Side-chain substitutions in a nanobody against a bacterial polyketide cyclase

The starting design is a nanobody that meets its target, a bacterial polyketide cyclase, with all three CDR loops. All structures and binding effects here come from calculation, not experiment.

Target sequence: MSIANTWGTSPEERRLSYPCDRLIAHPADSLYRGVTIDASPQTVFRWLCQMGVAPYSYDWIDNCGRKSPRALTPGLEDLVVGQDVMEIFQLADFAYDQHLTLRIKANSRAQRLFGDIAVSYLIVAKGARSCRLLVKLVVQPPPGVWGKLTRSLLPWGDLIMMRRQLLNFKQLAERRGIEGHSHLG

Starting nanobody: QVQLQESGGGLVQAGGSLRLSCTVSGRIAPYPTLGWFRQAAGKGREFVAAMLWAGGDTYHTDSVKGRFTISKDSAKNTMYLQMNSLKPEDTAVYYCAHNRYFILSFSPEMFDNWGQGTQVTVSS

Folding the sequences together gives this model.
């Protein structure tokens, strides 16, 4: 199993049932990512909601050079299934403090290029102020030669971007003082 | 808060079967972890089995694998422990336990809420 497919996860974590499994029943590929974040599930989830305004990966690559906000943006925790997330995805399902699950927009240029993709960000508690942030992607690539190329390259491209995203969420969620947001209270 | 009510305990001969029930009520989170623990006389609470509710993933301690099966009825908010091929060493008070989040470490301190317990006694 390539690190591009399993980065940061254990075999036990990869055997979990993820919400995205219900969206694409027999995917060609499954990709797994995970990090330990020393913050509460509530804090981590609030940062996941920030994907509504920025990807939190490499801004010069996937955010047109704009900076992903380093403070929580008000209103993003008011989640609605079907809302846009990170340009090419829609929110497919969620449970507060537990998971966000995304699906590539149906009948979009992105879906025709990359295939059908569903993504679950899942939080597993380790204690009151520690958790594992796990991500599973299920992918059904487009048919033909483009599909074969996508199967070979997507795991690595996603790893590069998502590793950065998850490490940025870890850094932001673990910052002292973030849980006591001054402009909220 | 979450309230847990166990039932189904009793006296049974070795080799027999019992089914324990744990009904969950109150403010129930959508993705909890529920577990079964047991406590034999003079001993600490021991992990038996657990379920990640939403996905249905289950876990069992080695000594009960193949004999005990954890299951659920989502409509009744009830978890079950089917105990087959019971042995005298299975004699204990059995507890239902709850954490509002998914967890993968099943120690007693990881669970927030506990039931009152139900006695299971297996005679030889």
């Amino acid at each position: 199993m390539s690190i591009a497919n399993t980065w940061g996860t254990s075999p036990e974590e990869r055997r979990l049932s993820y919400p995205c499994d219900r969206l694409i029943a027999h995917p060609a590929d499954s990709l797994y990512r995970g990090v330990t974040i020393d913050a509460s599930p509530q804090t981590v989830f609030r940062w996941l909601c920030q994907m509504g305004v920025a990807p939190y990966s490499y801004d010069w690559i996937d955010n047109c050079g704009r900076k992903s906000p380093r403070a929580l943006t008000p209103g993003l925790e008011d989640l609605v299934v079907g809302q846009d997330v990170m340009e090419i995805f829609q929110l497919a399902d969620f449970a507060y403090d537990q998971h966000l699950t995304l699906r590539i927009k149906a009948n979009s240029r992105a879906q025709r290029l990359f295939g059908d993709i569903a993504v679950s960000y899942l939080i597993v508690a380790k204690g009151a102020r520690s958790c594992r942030l796990l991500v599973k992607l299920v992918v059904q690539p487009p048919p033909g030669v483009w599909g074969k190329l996508t199967r070979s390259l997507l795991p690595w491209g996603d790893l590069i971007m998502m590793r950065r995203q998850l490490l940025n969420f870890k850094q932001l969620a673990e910052r002292r003082g973030i849980e006591g947001h001054s402009h909220l209270g | 808060q979450v309230q847990l009510q166990e039932s189904g305990g009793g006296l049974v001969q070795a080799g027999g079967s019992l089914r324990l029930s744990c009904t969950v009520s109150g403010r129930i989170a959508p993705y909890p972890t529920l577990g079964w623990f047991r406590q034999a006389a003079g001993k600490g609470r021991e992990f038996v089995a657990a379920m990640l509710w939403a996905g249905g993933d289950t876990y069992h301690t080695d000594s009960v694998k193949g004999r005990f099966t954890i299951s659920k009825d989502s409509a009744k908010n009830t978890m079950y422990l089917q105990m087959n091929s019971l042995k005298p060493e299975d004699t204990a008070v059995y507890y239902c336990a709850h954490n509002r989040y998914f967890i993968l470490s099943f120690s007693p301190e990881m669970f927030d809420n506990w039931g009152q317990g139900t006695q299971v006694t297996v005679s030889s």

Numbering is sequential along each chain, not by an antibody scheme. In CDR1, Tyr31 rests against target Ala95, Gln98 and His99, hydrogen-bonding to the histidine. In CDR2, Asp57 contacts target Leu16 and hydrogen-bonds to target Ser17, while Tyr59 lies against target Glu12. In CDR3, residues 101–104 cover a patch including target Pro41, Leu122, Val124 and Ala125, and Met110 meets target Lys126. Each variant is built from and compared with the parent, the best design so far.

1. Q: What does Pro30Trp/Tyr59Lys do? A: Predicted affinity is much lower. Trp30 reaches target Ala95 and Gln98, and Lys59 forms a salt bridge with target Glu12. However, binder Tyr31 loses its contacts with that alanine and glutamine and its hydrogen bond to target His99, suggesting that tryptophan displaces its neighbor.

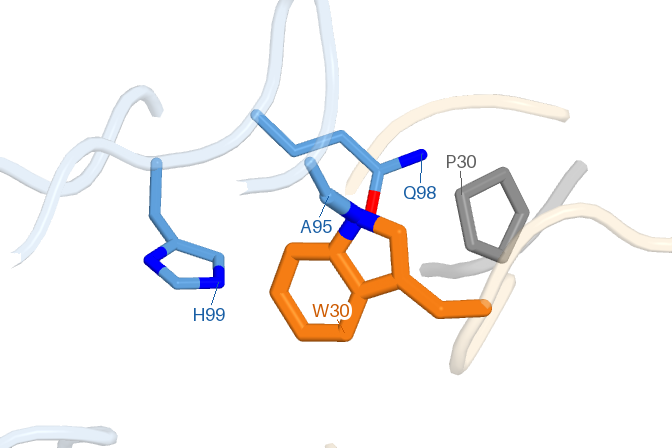
Pro30Trp near target Ala95, Gln98 and His99, with the old side chain gray, the new orange and target residues blue. Only one of the repeated predictions is pictured each time, with dashes for its possible hydrogen bonds; only those that persist from model to model count as bonds in the text.

2. Q: How does Tyr59Trp/Ile103Trp fare? A: It comes out far behind in the prediction. The original residues contact target Glu12 and Ala125, respectively. Larger rings may not fit, but no reliable pose emerges to confirm this.

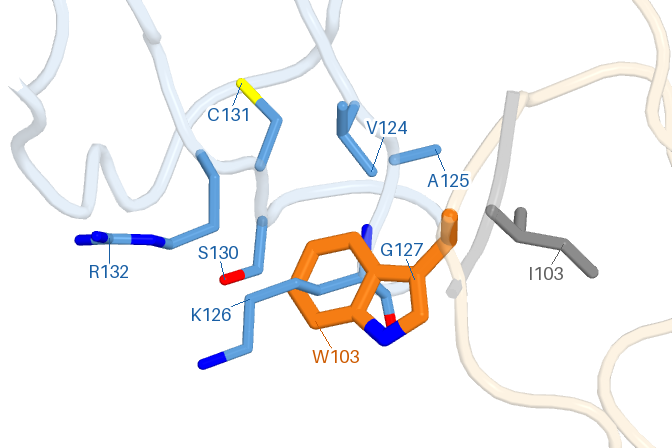
Ile103Trp, overlaid on the parent's pose, near target Val124, Ala125 and Lys126.

3. Q: What follows from Arg100Gly/Leu104Met? A: The calculation strongly disfavors it. In the parent, Arg100 grazes target Asp97, and Leu104 sits against target Leu16 and Val124. The variant's placement is uncertain; a looser loop or altered hydrophobic fit could be responsible.

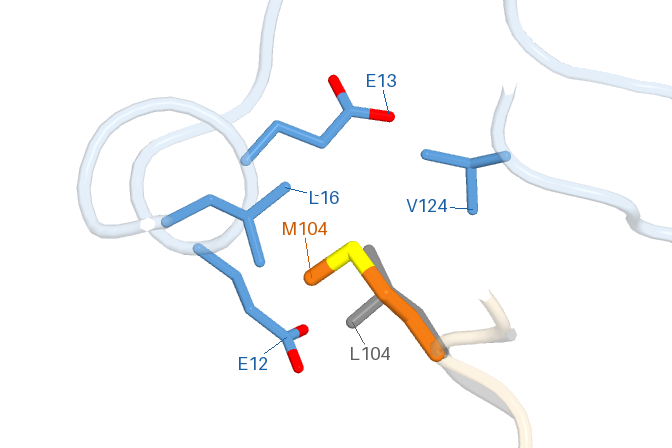
Leu104Met near target Leu16 and Val124.

4. Q: How does Arg100Leu/Phe102Tyr compare? A: It is predicted to bind far more weakly. The pose shifts, and neither new residue keeps a steady contact. Losses include Phe102's packing against target Gln98 and Leu122 and its backbone hydrogen bond with target Ala125.

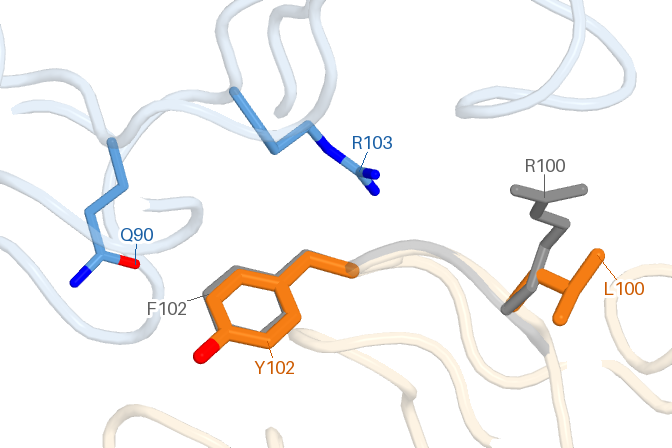
Arg100Leu/Phe102Tyr near target Gln90 and Arg103, with the parent overlaid on the new pose.

5. Q: What about Tyr101Arg alone? A: It is computed to be highly unfavorable. Tyr101 lies against target Pro41 and Ala125 and hydrogen-bonds to target Gln42. A flexible, charged arginine probably suits this largely nonpolar spot poorly, though the variant cannot be placed reliably.

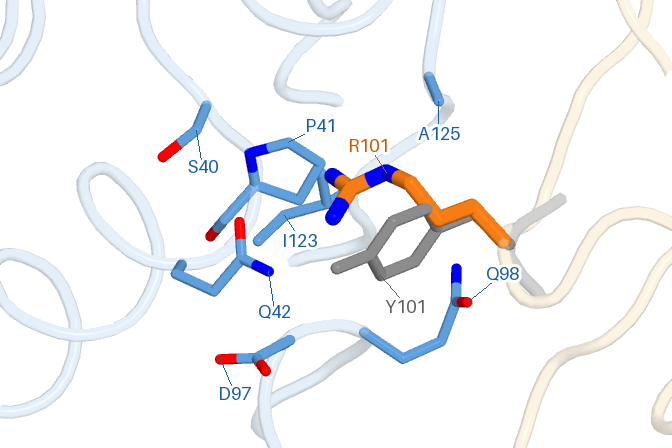
Tyr101Arg, overlaid on the parent's pose, near target Pro41, Gln42 and Ala125.

6. Q: What is the effect of Gly55Leu/Asp57Asn? A: Predicted affinity is higher, and this becomes the parent. Where glycine only brushes target Ser17, Leu55 packs against it and target Pro19. Asn57 keeps a hydrogen bond to the target backbone at Ser17 and adds one at Arg15, plausibly because an amide, unlike a carboxylate, can donate. Either substitution may contribute.

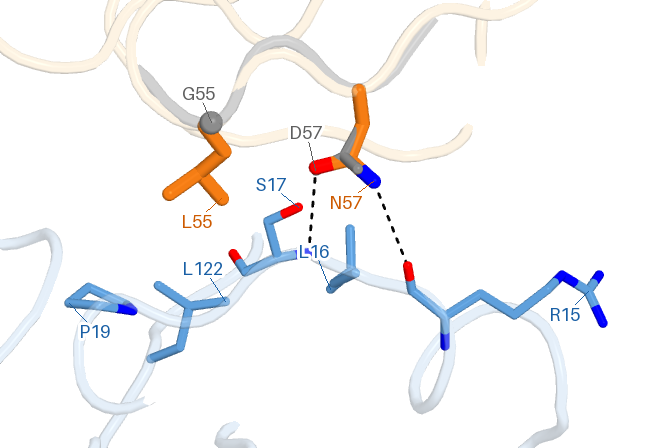
Gly55Leu/Asp57Asn near target Arg15, Leu16, Ser17 and Pro19.

7. Q: Where does Asn57Tyr land? A: Far behind in the prediction, with no dependable pose. The bulky ring probably cannot reproduce asparagine's hydrogen bonds to the target backbone at Arg15 and Ser17.

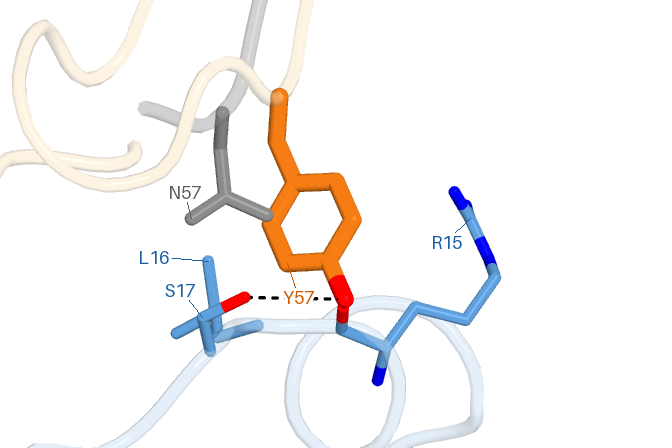
Asn57Tyr near target Arg15, Leu16 and Ser17.

8. Q: What does Ala54Gly do? A: It is favored by the calculation and carried forward. Alanine has no steady target contact and glycine merely grazes target Arg22, so contacts do not explain the gain. Glycine may let CDR2 settle more comfortably.

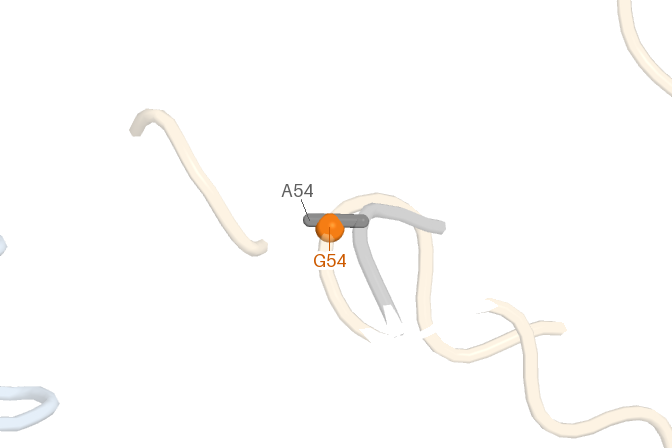
Ala54Gly, with no target residue close enough to draw.

9. Q: How does Tyr31Phe/Leu52Thr fare? A: Predicted binding is much weaker. Phe31 retains the ring's packing, Thr52 gives up a faint contact with target Leu16, and binder Asn57 loses its hydrogen bond to target Arg15. These modest changes do not fully explain the drop.

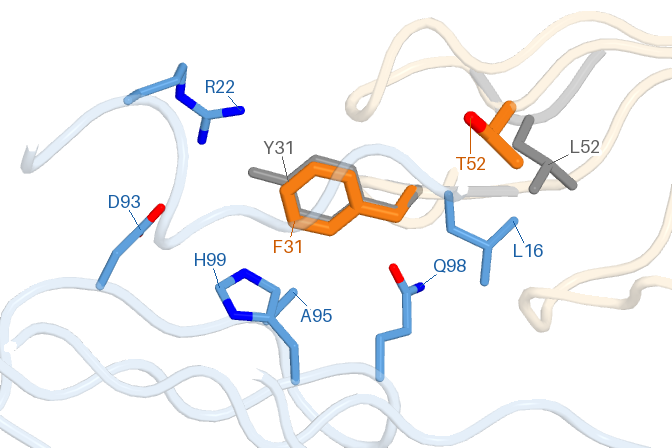
Tyr31Phe/Leu52Thr near target Leu16, Ala95, Gln98 and His99.

10. Q: What about Tyr31Phe/Tyr101Ile? A: The pair is strongly disfavored by the calculation. This time Phe31 has no steady hold on the target. Ile101 still meets target Pro41 and Ala125 but lacks a hydroxyl for target Gln42. Both losses may matter.

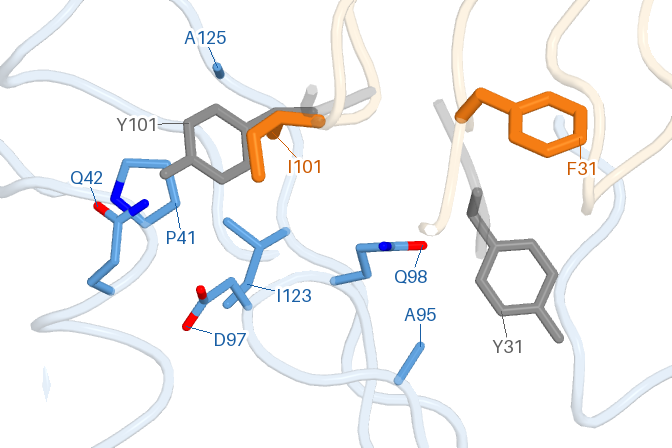
Tyr31Phe/Tyr101Ile near target Pro41, Gln42, Ala95 and Gln98.

11. Q: How does Pro32Ile/Leu55Gln compare? A: Its predicted affinity is far lower. Position 32 remains peripheral. Gln55 trades leucine's nonpolar contacts with target Pro19 and Leu122 for a hydrogen bond to target Ser17's backbone. Binder Asn57 loses its own hydrogen bonds, so the amides may compete.

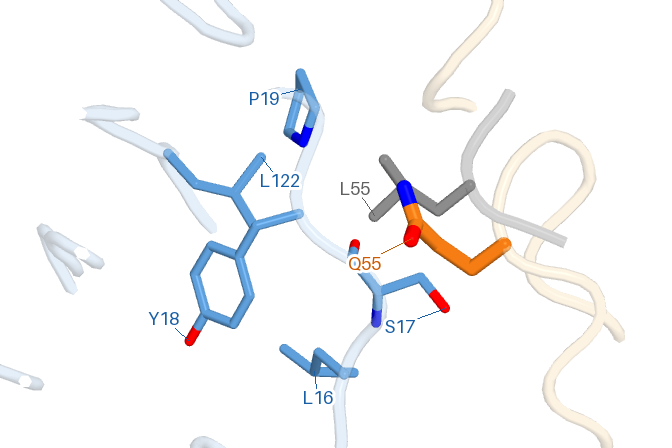
Leu55Gln near target Ser17, Pro19 and Leu122.

12. Q: What follows from Tyr31Asn/Leu104Lys? A: It is computed to be very unfavorable. Asn31 hydrogen-bonds to target Gln98 but leaves target Ala95 and His99. Lys104 gains a salt bridge with target Glu13, yet loses target Leu16 and approaches the like-charged target Arg132. The polar gains apparently cannot repay these costs.

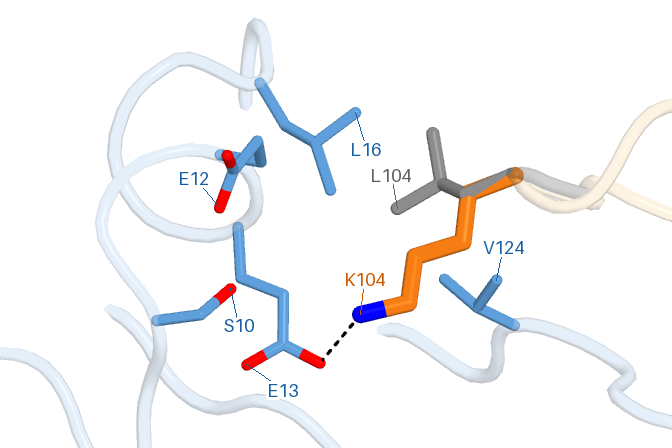
Leu104Lys near target Glu13, Leu16 and Val124.

13. Q: Where does Leu55Asp/Ile103Val land? A: It falls far behind in the prediction. Asp55 abandons target Pro19 and Leu122, nonpolar partners ill suited to a charge, while the shorter Val103 scarcely reaches target Ala125. Binder Asn57 also loses its bond to target Arg15.

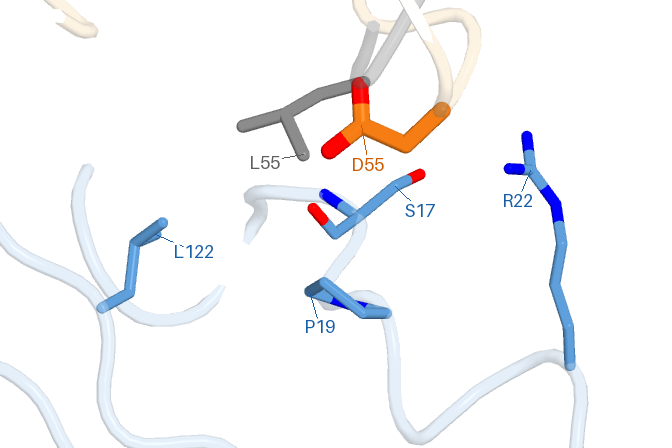
Leu55Asp near target Ser17, Pro19 and Leu122.

14. Q: What does Asn57Ser/Ile103Thr do? A: The variant is predicted to bind more weakly. Ser57, perhaps too short, loses asparagine's hydrogen bonds to the target backbone. Thr103 replaces packing against target Ala125 with a hydrogen bond to its backbone.

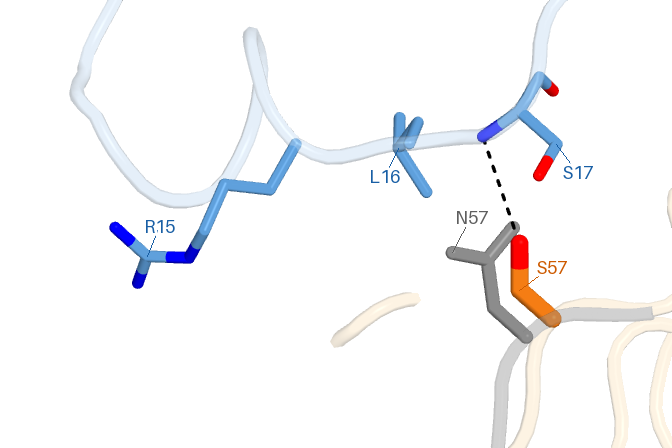
Asn57Ser near target Arg15, Leu16 and Ser17.

15. Q: How does Pro30Ser/Phe102Val fare? A: It is predicted to bind more tightly and becomes the parent. Val102 gives up target Gln98 and Leu122 but keeps target Val124 and the backbone bond with target Ala125. Ser30 touches the target more lightly than proline, and binder Tyr31 regains its hydrogen bond to target His99. Smaller neighbors may give that tyrosine room, though their effects are not separated.

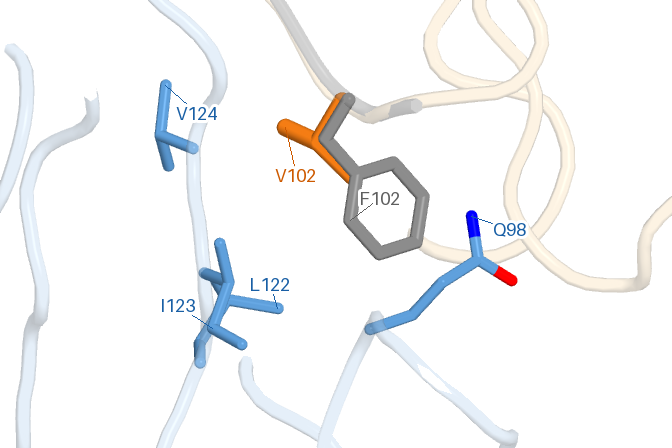
Phe102Val near target Gln98, Leu122 and Val124.

16. Q: What about Ser30Thr/Tyr101Leu? A: Predicted affinity is lower. Thr30 makes the same light contacts as serine. Leu101 preserves packing against target Pro41 and Ala125 but loses the hydrogen bond to target Gln42, and binder Tyr31 loses its bond to target His99.

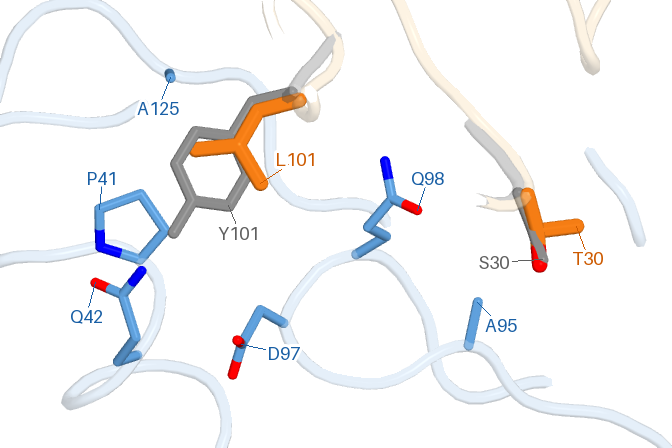
Ser30Thr/Tyr101Leu near target Pro41, Gln42, Ala95 and Gln98.

17. Q: How does Asn57Ile/Tyr101Phe compare? A: The calculation disfavors it. Both new residues pack against the target, but their side chains cannot hydrogen-bond, as their predecessors do to target Arg15, Ser17 and Gln42. Binder Leu55 also slips off target Pro19.

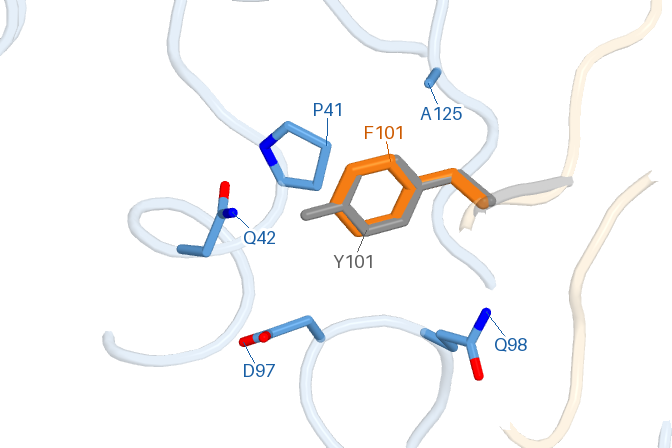
Tyr101Phe near target Pro41, Gln42 and Ala125.

18. Q: What is the effect of Leu55Gly? A: It comes out behind in the prediction. Glycine's backbone hydrogen-bonds to target Ser17, but leucine's packing there and against target Pro19 disappears, as does binder Tyr31's bond to target His99. This lone reversal suggests that leucine contributes in its own right.

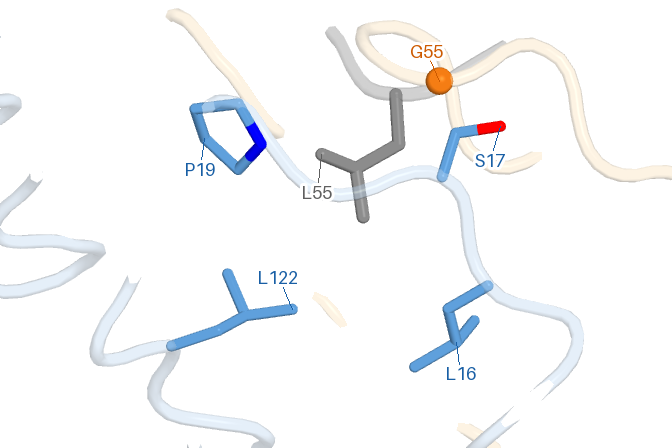
Leu55Gly near target Ser17 and Pro19.

The best design overall is variant 15, carrying Pro30Ser/Ala54Gly/Gly55Leu/Asp57Asn/Phe102Val. It comes out far ahead of the start in the prediction, with a confidently modelled interface.

Final nanobody: QVQLQESGGGLVQAGGSLRLSCTVSGRIASYPTLGWFRQAAGKGREFVAAMLWGLGNTYHTDSVKGRFTISKDSAKNTMYLQMNSLKPEDTAVYYCAHNRYVILSFSPEMFDNWGQGTQVTVSS

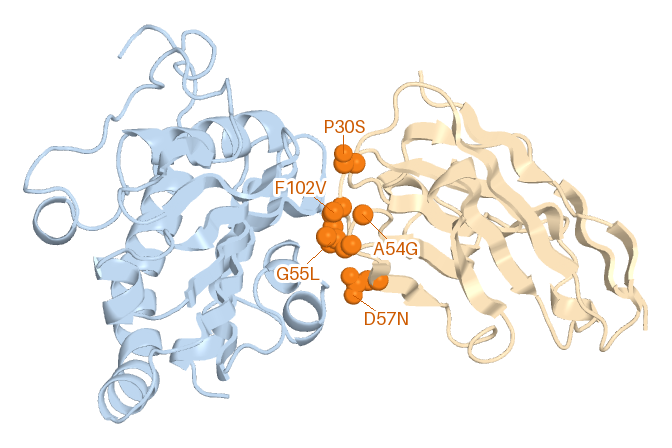
The final complex, with the target pale blue, the binder pale orange and side chains that differ from the start as orange spheres.

Against this target, the predictions favor nonpolar packing combined with well-placed hydrogen bonds. In CDR2, that means glycine at 54, leucine at 55 against target Pro19, and a compact amide at 57 for the target backbone at Arg15 and Ser17. They favor tyrosines at binder positions 31 and 101, whose rings pack while their hydroxyls can reach target His99 and Gln42, respectively.

Elsewhere in CDR3, where the evidence comes from paired substitutions, the favored design keeps Arg100, which ends up in a salt bridge with target Asp97. Hydrophobic residues at 102–104 cover target Leu16, Val124 and Ala125, with valine sufficient at 102 to retain the backbone pairing. The calculations disfavor variants that put charge at 55, 101 or 104, introduce large rings at 30, 57 or 103, or strip either interface tyrosine, 31 or 101, of its hydroxyl, even when a new salt bridge or hydrogen bond appears in exchange.